Mutations at a nanobody interface on the iron-sulfur cluster assembly protein CyaY

An exposed tryptophan on a β-strand is the most distinctive residue of the site examined here, on the iron-sulfur cluster assembly protein CyaY from Burkholderiaceae. CyaY is the bacterial relative of frataxin. The binder was a nanobody of 126 residues, and both chains are numbered sequentially from the first residue shown. The structures were models, and every effect on binding reported below was computed, not measured in an experiment.

Target, CyaY: MTETEFLQQVKVLFDAIGEHIEAKEADLDVLAHGAVLEIENDDGQKVIVNQQASMNEVWLASREGGYHFKFADGTWVNTRDGADFWVYLERALALLTA

Starting nanobody: QVQLQESGGGLVAAGGSLRLSCAASGNISSILLMGWYRQAPGKERELVASITNLGYTYYADSVKGRFTISRDNAKNTVYLAMASLKPEDTAVYYCAAATLESLGGEITDPALYAYWGQGTQVTVSS

Here is the predicted structure of the unmutated complex.
């Protein structure tokens, strides 16, 4: 995957995350700046999605830790267990809404 | 708030092995990522290896296959096992830690890391 292709897929992912958060109506703020997308609740707790272009990965980080994802076959999958990024995102978002 | 203390540096012959340790103390629950940087004379610091609190690892191409990063969660200590050492590995090795609040870019950017150890010298003789 070229760097240009990677960055294009990251943009698609970040846009999809923003739309998803707005659709949830869960009182979460989304702030995108550069390679980073931050999701924050009213208590200042965060979930961060950032790109790691040197590794062709997207990282998802919360107070539980960081998870790594690669783009394969049209989806973002966890590099360790192959699970879908969106499953991990929902788990991380649950930390903000609980 | 977080203190990092490295140990294990020293002089070793080419082809030899060495194990660095970095013990974290203080507000360690805030740490998501720990890594090893090295700085050779006249060079900029470069990321060698990193490990998240869940065990995800990264290695620079120059050390891949020779260095192994690991974590002992009970001791809040990260290790860098260095094998097949080369004179080119001679540098000061620094432990660094990033928190959720400091994540704002690439892991290869030193600015990502909020906390740094004092460094330990590794010298590989030919």
């Amino acid at each position: 995957m070229t760097e240009t292709e990677f960055l294009q897929q990251v943009k698609v992912l970040f846009d999809a995350i923003g739309e998803h958060i707005e659709a949830k109506e869960a009182d979460l703020d989304v702030l995108a700046h550069g390679a980073v997308l931050e999701i924050e609740n009213d208590d200042g707790q965060k979930v961060i999605v950032n790109q790691q272009a040197s590794m062709n990965e997207v990282w998802l980080a919360s107070r539980e830790g960081g998870y790594h994802f690669k783009f394969a076959d049209g989806t973002w999958v966890n590099t360790r267990d192959g699970a879908d990024f969106w499953v991990y995102l929902e788990r991380a978002l649950a930390l903000l809404t609980a | 708030q977080v203190q990092l203390q490295e140990s294990g540096g020293g002089l070793v012959a080419a082809g030899g092995s060495l194990r660095l340790s970095c013990a974290a103390s203080g507000n360690i629950s805030s740490i998501l990522l720990m890594g090893w940087y090295r700085q050779a004379p006249g060079k900029e610091r470069e990321l060698v290896a990193s490990i998240t609190n869940l065990g995800y690892t990264y290695y620079a191409d120059s050390v891949k296959g020779r260095f192994t990063i690991s974590r002992d969660n009970a001791k809040n200590t990260v290790y860098l096992a260095m094998a097949s050492l080369k004179p080119e590995d001679t540098a000061v090795y620094y432990c660094a830690a990033a928190t959720l609040e400091s994540l704002g870019g690439e892991i290869t950017d030193p600015a990502l890391y909020a906390y740094w150890g004092q460094g330990t010298q590794v010298t590989v003789s030919s």

The tryptophan is Trp59. Around it, strands of the target presented a mixed surface: Val36, Ile48 and Ala61 were greasy, Asn50, Gln52 and His68 were polar, and Gly65 and Gly66 offered almost no side chain. Loops added Ala53, Ser54 and Met55 on one side and Thr79 and Arg80 on another. In the starting model, CDR1 of the nanobody met Trp59 and Gly65, CDR2 met Met55, Tyr67, His68 and Arg80, and CDR3 ran along Ile48, Asn50, Gln52 and Ala61. Each mutant was compared with the incumbent, the best design up to that point.

The first mutant carried L32N in CDR1. Leu32 of the nanobody had packed against the target's Gly65. Predicted affinity was lower, and the starting design remained the incumbent. The model did not place Asn32 reliably, so its contacts are unknown. A likely reason is that asparagine, being polar, gave up leucine's hydrophobic contact.

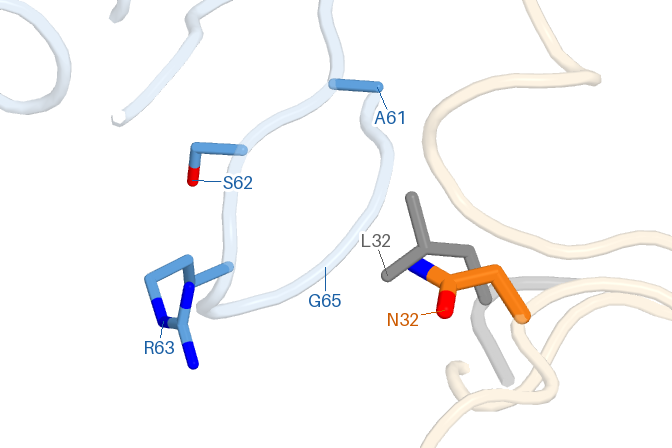
Close-up of L32N, with target residues Ala61, Ser62, Arg63 and Gly65; the old side chain is gray, the new one orange and the target blue. The close-ups each come from a single predicted structure, whose polar contacts are dashed; the description keeps to bonds found in a majority of the models.

The next mutant combined L100S + I107V, both in CDR3. Leu100 had packed on Lys46, Ile48, Ala61 and Ser62 of the target. Ile107 had packed on Met55 and Trp59, and its backbone had hydrogen-bonded to Gln52. Together the mutations were predicted to weaken binding, and the incumbent stood. Neither new side chain had a dependable position. Both changes removed hydrophobic bulk, which may explain the loss, though the share of each is unknown.

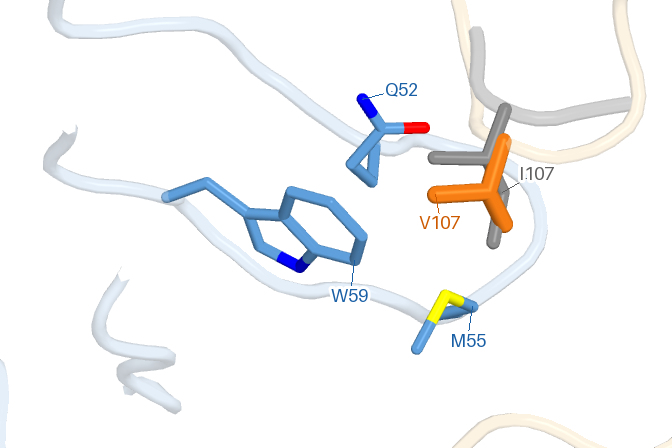
Close-up of I107V, laid onto the earlier design's pose, with target residues Gln52, Met55 and Trp59.

G55R + E106V followed. The backbone of Gly55, in CDR2, had hydrogen-bonded to the target's Arg80. Glu106, in CDR3, had packed on Gln52 and Ala53, while its side chain had hydrogen-bonded to Ser54 and to the backbone of Ala53 and Ser54. The pair lowered predicted affinity, and the incumbent was kept. The new contacts could not be read with confidence. Arginine at 55 would bring positive charge towards Arg80, and valine at 106 cannot form side-chain hydrogen bonds; either could have contributed.

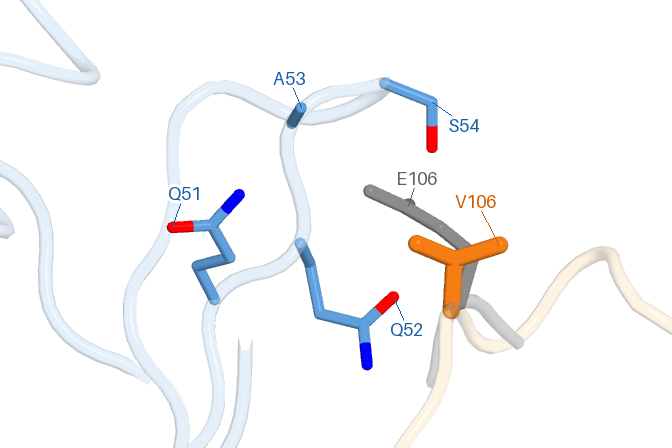
Close-up of E106V, laid onto the earlier design's pose, with target residues Gln51, Gln52, Ala53 and Ser54.

I107T was then tested alone. As before, Ile107 lay against Met55 and Trp59, with a backbone hydrogen bond to Gln52. Weaker binding was predicted, and the incumbent did not change. No trustworthy placement emerged for Thr107. Threonine is smaller and more polar than isoleucine, so it probably suited this hydrophobic spot less well.

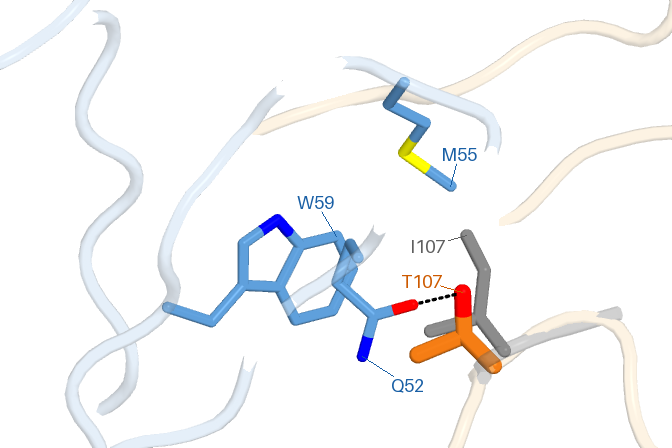
Close-up of I107T, with target residues Gln52, Met55 and Trp59.

In L32S + Y58W, one mutation fell in CDR1 and the other in CDR2. Leu32 had packed on Gly65, and Tyr58 on Met55. This mutant too had lower predicted affinity than the incumbent, which was retained. Both replacements were poorly resolved in the model. The loss of leucine's hydrophobic surface at position 32 is a plausible cause, but the effect of tryptophan at 58 cannot be separated from it.

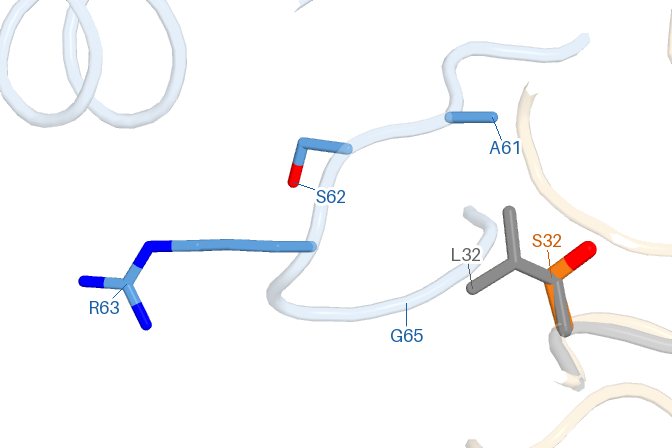
Close-up of L32S, with target residues Ala61, Ser62, Arg63 and Gly65.

L100A + G105R returned to CDR3. Leu100 had covered Lys46, Ile48, Ala61 and Ser62, while the backbone of Gly105 had hydrogen-bonded to Asn50 and Gln52. Binding was predicted to weaken, leaving the incumbent in place. The modelled positions of Ala100 and Arg105 were too uncertain to interpret. Alanine offers less hydrophobic surface than leucine, and arginine adds bulk and charge where there had been no side chain; the mutant does not show which mattered.

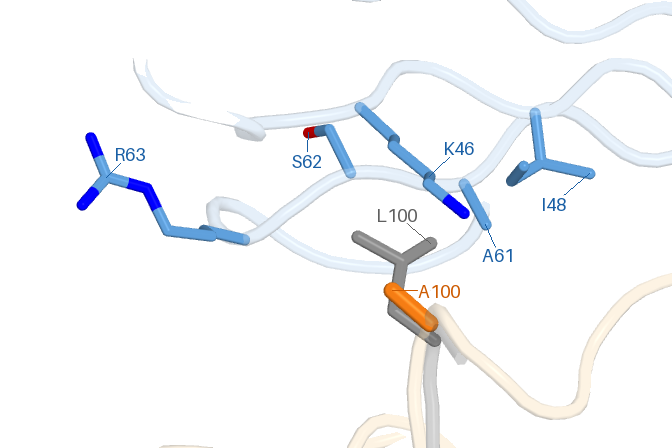
Close-up of L100A, with target residues Lys46, Ile48, Ala61, Ser62 and Arg63.

L33F changed a single CDR1 residue. Leu33 had packed on Trp59. Predicted affinity fell, and the incumbent carried on. Phe33 had no reliable placement. Since phenylalanine is also hydrophobic, lost greasiness is an unlikely explanation; its larger ring may have fitted poorly, but the contacts do not settle this.

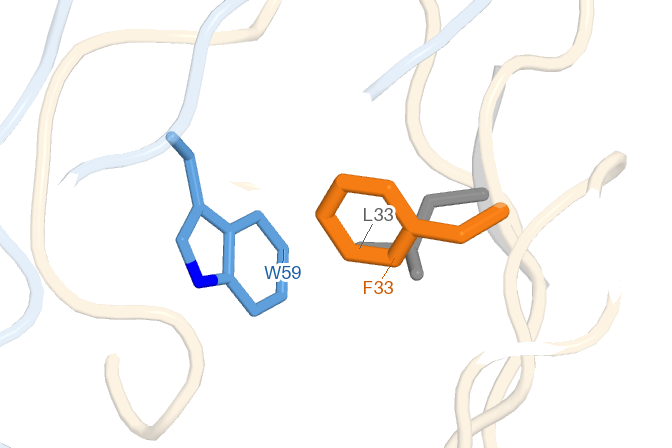
Close-up of L33F, with target residue Trp59.

T52S + I107G paired CDR2 with CDR3. Thr52 had made only slight contact with Gly66 and His68, whereas Ile107 had packed on Met55 and Trp59 and hydrogen-bonded to Gln52 through its backbone. The mutant was predicted to bind less strongly, so the incumbent survived. Neither new residue was positioned with confidence. Glycine has no side chain to cover Met55 or Trp59, which probably counted for more than the small change at 52, although the two were not tested apart.

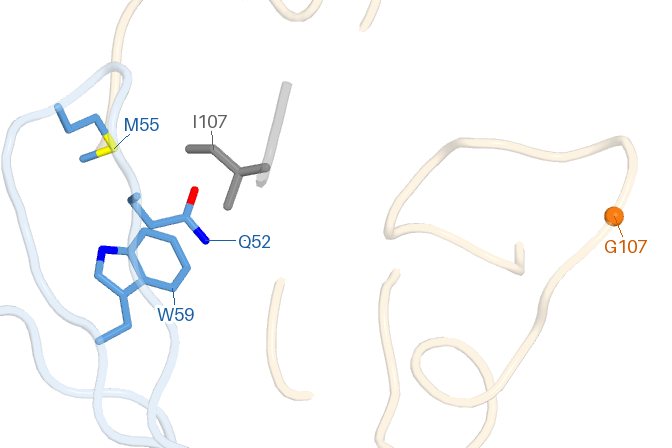
Close-up of I107G, laid onto the earlier design's pose, with target residues Gln52, Met55 and Trp59.

G105R + E106D altered neighbors in CDR3. Gly105 had supplied backbone hydrogen bonds to Asn50 and Gln52; Glu106 had packed on Gln52 and Ala53 and hydrogen-bonded at Ala53 and Ser54. Again the prediction was weaker binding, and the incumbent was unchanged. The model left the new contacts unclear. Aspartate keeps the negative charge but is shorter, so its reach may have been insufficient; arginine's bulk is an equally possible cause.

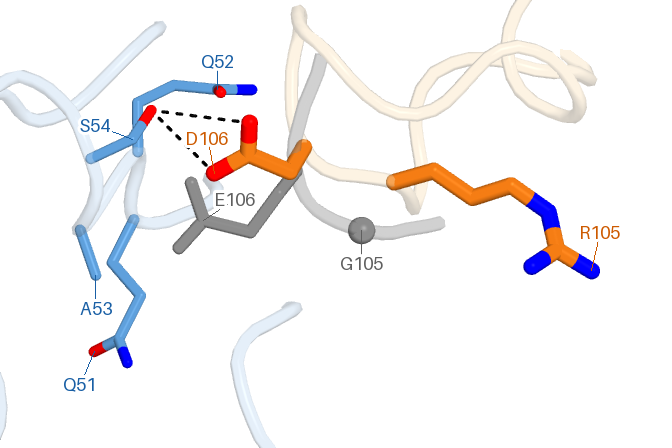
Close-up of E106D + G105R, with target residues Gln51, Gln52, Ala53 and Ser54.

L54D + G55Q changed the tip of CDR2. Leu54 had packed on Gly65 and Tyr67, and the backbones of both Leu54 and Gly55 had hydrogen-bonded to Arg80. Predicted affinity was higher, and this mutant became the incumbent. Asp54 kept the backbone hydrogen bond and formed a salt bridge with Arg80, while Gln55 touched that arginine only lightly. Nearby, Tyr56 exchanged a hydrogen bond to Asn78 for ones to Glu57 and Thr79. The pairing of opposite charges at Asp54 and Arg80 is the likeliest reason, but the mutations were not separated.

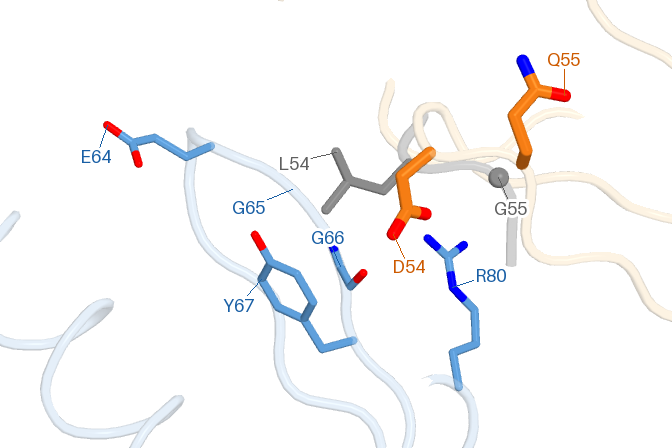
Close-up of L54D + G55Q, with target residues Glu64, Gly65, Gly66, Tyr67 and Arg80.

L103S + G104M was built on this new incumbent. Leu103 had lightly touched Val36, Ile48, Asn50 and Ala61, and Gly104 had grazed Val36. The double mutant was predicted to weaken binding and was not carried forward. Met104 did pack on Val36, but Ser103 kept only slight contact with Ile48 and Asn50. Elsewhere, Tyr56 lost its hydrogen bond to Thr79 and Ile107 its packing on Met55. These losses may have outweighed the gain at 104.

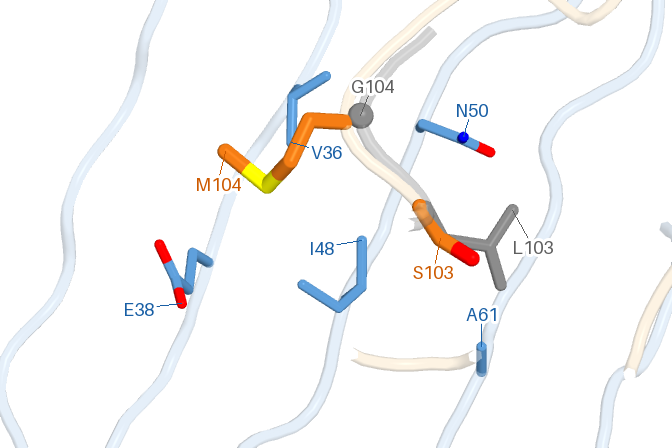
Close-up of G104M + L103S, with target residues Val36, Glu38, Ile48, Asn50 and Ala61.

Y56I + L100Y joined CDR2 and CDR3 mutations. Tyr56 had hydrogen-bonded to Glu57 and Thr79 and packed on His68, Thr79 and Arg80; Leu100 had packed on Lys46, Ile48, Ala61 and Ser62. Predicted affinity dropped sharply, and the incumbent was retained. Neither replacement could be located securely. Isoleucine cannot make tyrosine's side-chain hydrogen bonds, a probable part of the loss, but the contribution of Tyr100 is unknown.

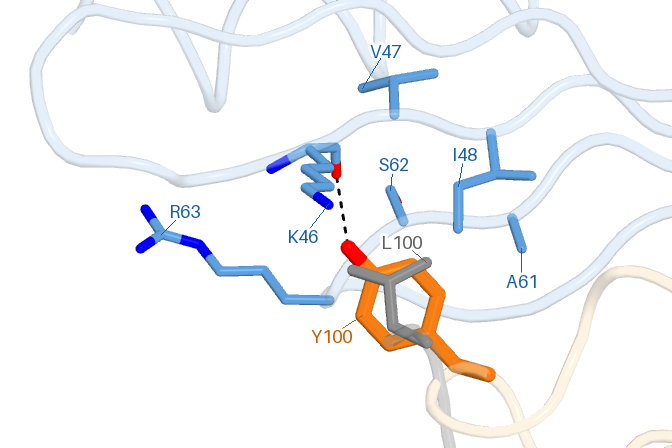
Close-up of L100Y, with target residues Lys46, Val47, Ile48, Ala61, Ser62 and Arg63.

D54A + E106L removed two acids. Asp54 had held Arg80 by a salt bridge and a backbone hydrogen bond. Glu106 had packed on Gln52 and hydrogen-bonded to Ser54 and to the backbone of Ala53. Much weaker binding was predicted, and the incumbent stayed. The positions of Ala54 and Leu106 were not credible enough to describe. Neither uncharged side chain can replace the polar interactions of the acid it displaced, which fits the large drop without dividing it between them.

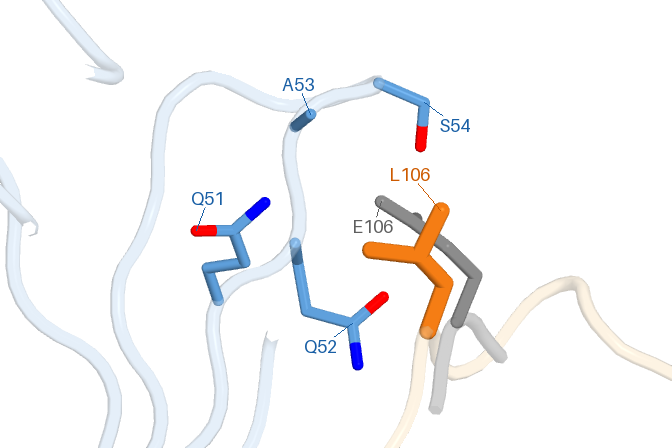
Close-up of E106L, laid onto the earlier design's pose, with target residues Gln51, Gln52, Ala53 and Ser54.

E106D + I107P altered adjacent CDR3 residues. Glu106 had its contacts with Gln52, Ala53 and Ser54, and Ile107 packed on Met55 and Trp59 while its backbone hydrogen-bonded to Gln52. The predicted loss of affinity was large, and the incumbent held. No secure contacts were modelled for either new residue. Proline restricts the backbone and lacks the usual backbone N–H, so it may have disturbed this stretch; the shorter aspartate may also have contributed.

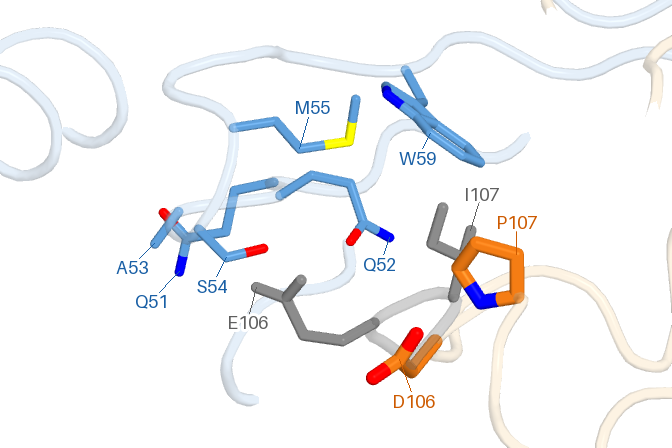
Close-up of E106D + I107P, with target residues Gln51, Gln52, Ala53, Ser54, Met55 and Trp59.

G104L + G105T put side chains on two CDR3 glycines. Gly104 had only brushed Val36, and the backbone of Gly105 had hydrogen-bonded to Asn50 and Gln52. The pair was predicted to strengthen binding and became the incumbent. Leu104 packed on Val36, Thr105 preserved both backbone hydrogen bonds, and the backbone of Leu103 gained one to Asn50. Added hydrophobic contact from Leu104 is a reasonable explanation, though the benefit belongs to the pair as tested.

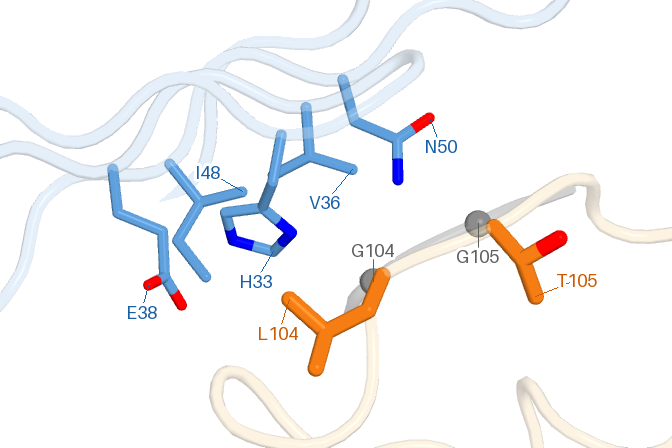
Close-up of G105T + G104L, with target residues His33, Val36, Glu38, Ile48 and Asn50.

L32Y was a lone mutation in CDR1. In this incumbent, Leu32 had only slight contact with Ala61, Ser62 and Gly65. Predicted affinity rose, and the mutant became the incumbent. Tyr32 packed on Gly66 and hydrogen-bonded to His68. Tyr56 now also packed on Trp59, Leu100 shifted from Ile48 and Ser62 towards Gly65, and Leu104 moved from Val36 to Ile48. Tyrosine combines an aromatic surface with a polar group, which probably suited this mixed patch.

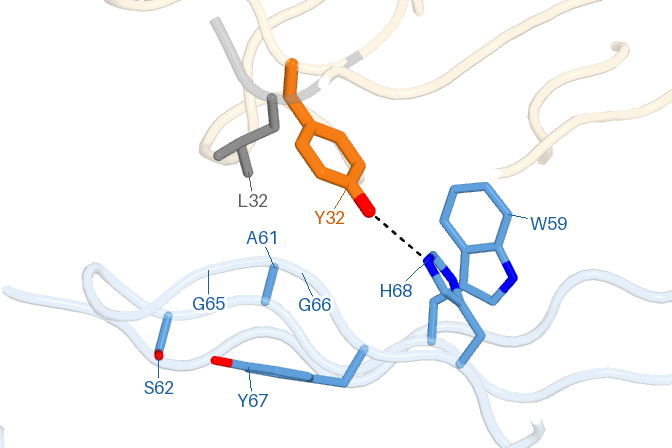
Close-up of L32Y, with target residues Trp59, Ala61, Ser62, Gly65, Gly66, Tyr67 and His68.

Q55G + L100W affected CDR2 and CDR3. Gln55 had touched Arg80 only lightly, and Leu100 had packed on Ala61 and Gly65. The mutant had lower predicted affinity, so the incumbent was kept. Gly55 still brushed Arg80, while Trp100 packed on Lys46, Ile48, Ala61, Ser62 and Arg63. The wider contact of Trp100 does not explain the loss, and its cause remains open.

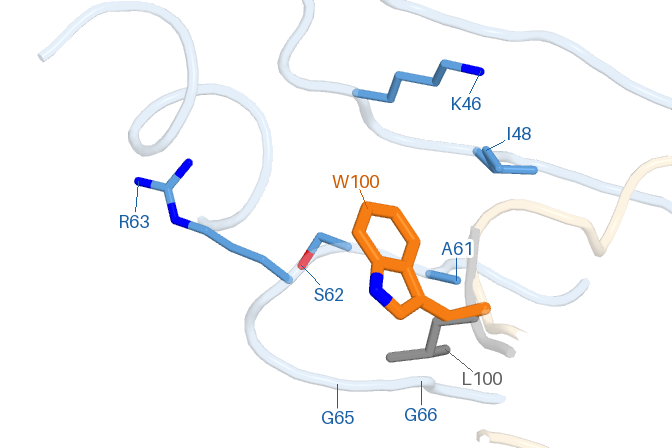
Close-up of L100W, with target residues Lys46, Ile48, Ala61, Ser62, Arg63, Gly65 and Gly66.

The best design overall was therefore the L32Y mutant, which also carried L54D + G55Q + G104L + G105T. Its predicted affinity was far higher than that of the starting nanobody, although the modelled interface was only moderately confident.

Final nanobody: QVQLQESGGGLVAAGGSLRLSCAASGNISSIYLMGWYRQAPGKERELVASITNDQYTYYADSVKGRFTISRDNAKNTVYLAMASLKPEDTAVYYCAAATLESLLTEITDPALYAYWGQGTQVTVSS

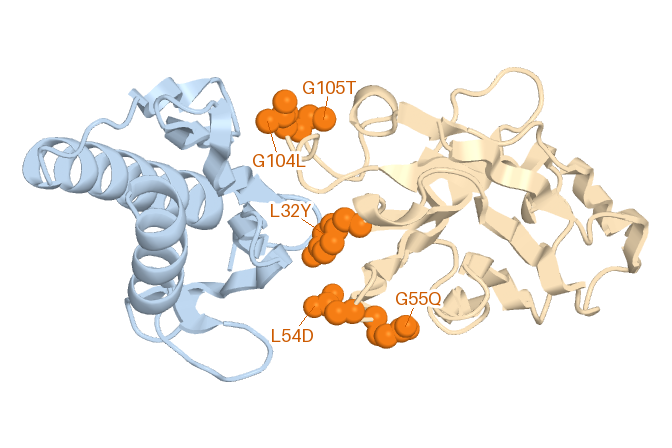
The whole final complex, with the target pale blue, the binder pale orange, and the side chains that differ from the start shown as orange spheres.

Taken together, the predictions favored a binder that matched each part of this mixed surface. Near Arg80, they favored an acid at position 54, with Tyr56 alongside to pack and hydrogen-bond with Glu57 and Thr79; positive charge at 55 was best avoided, though arginine there was tested only with another mutation. Near Gly66 and His68, they favored tyrosine at 32 over leucine, and leucine over asparagine. Serine at 32 also did poorly, but in a pair. Opposite Trp59, leucine at 33 was preferred to phenylalanine.

In CDR3, isoleucine at 107 suited Trp59 and the nearby Gln52; threonine alone was unfavorable, and valine, glycine and proline all appeared in losing pairs. Glutamate at 106 was the best choice seen for Gln52, Ala53 and Ser54, since no mutant with valine, aspartate or leucine there improved, but none of these was tested alone. Leucine at 100 likewise outlasted serine, alanine, tyrosine and tryptophan, always in combination. Leucine at 104 and threonine at 105 were favored as a pair beside Ile48 and Asn50, whereas arginine at 105 appeared only in weaker mutants. The broader lesson is to keep the hydrophobic and backbone contacts of CDR3, place negative charge by Arg80, and not assume that a larger side chain with more contacts will be predicted to bind better.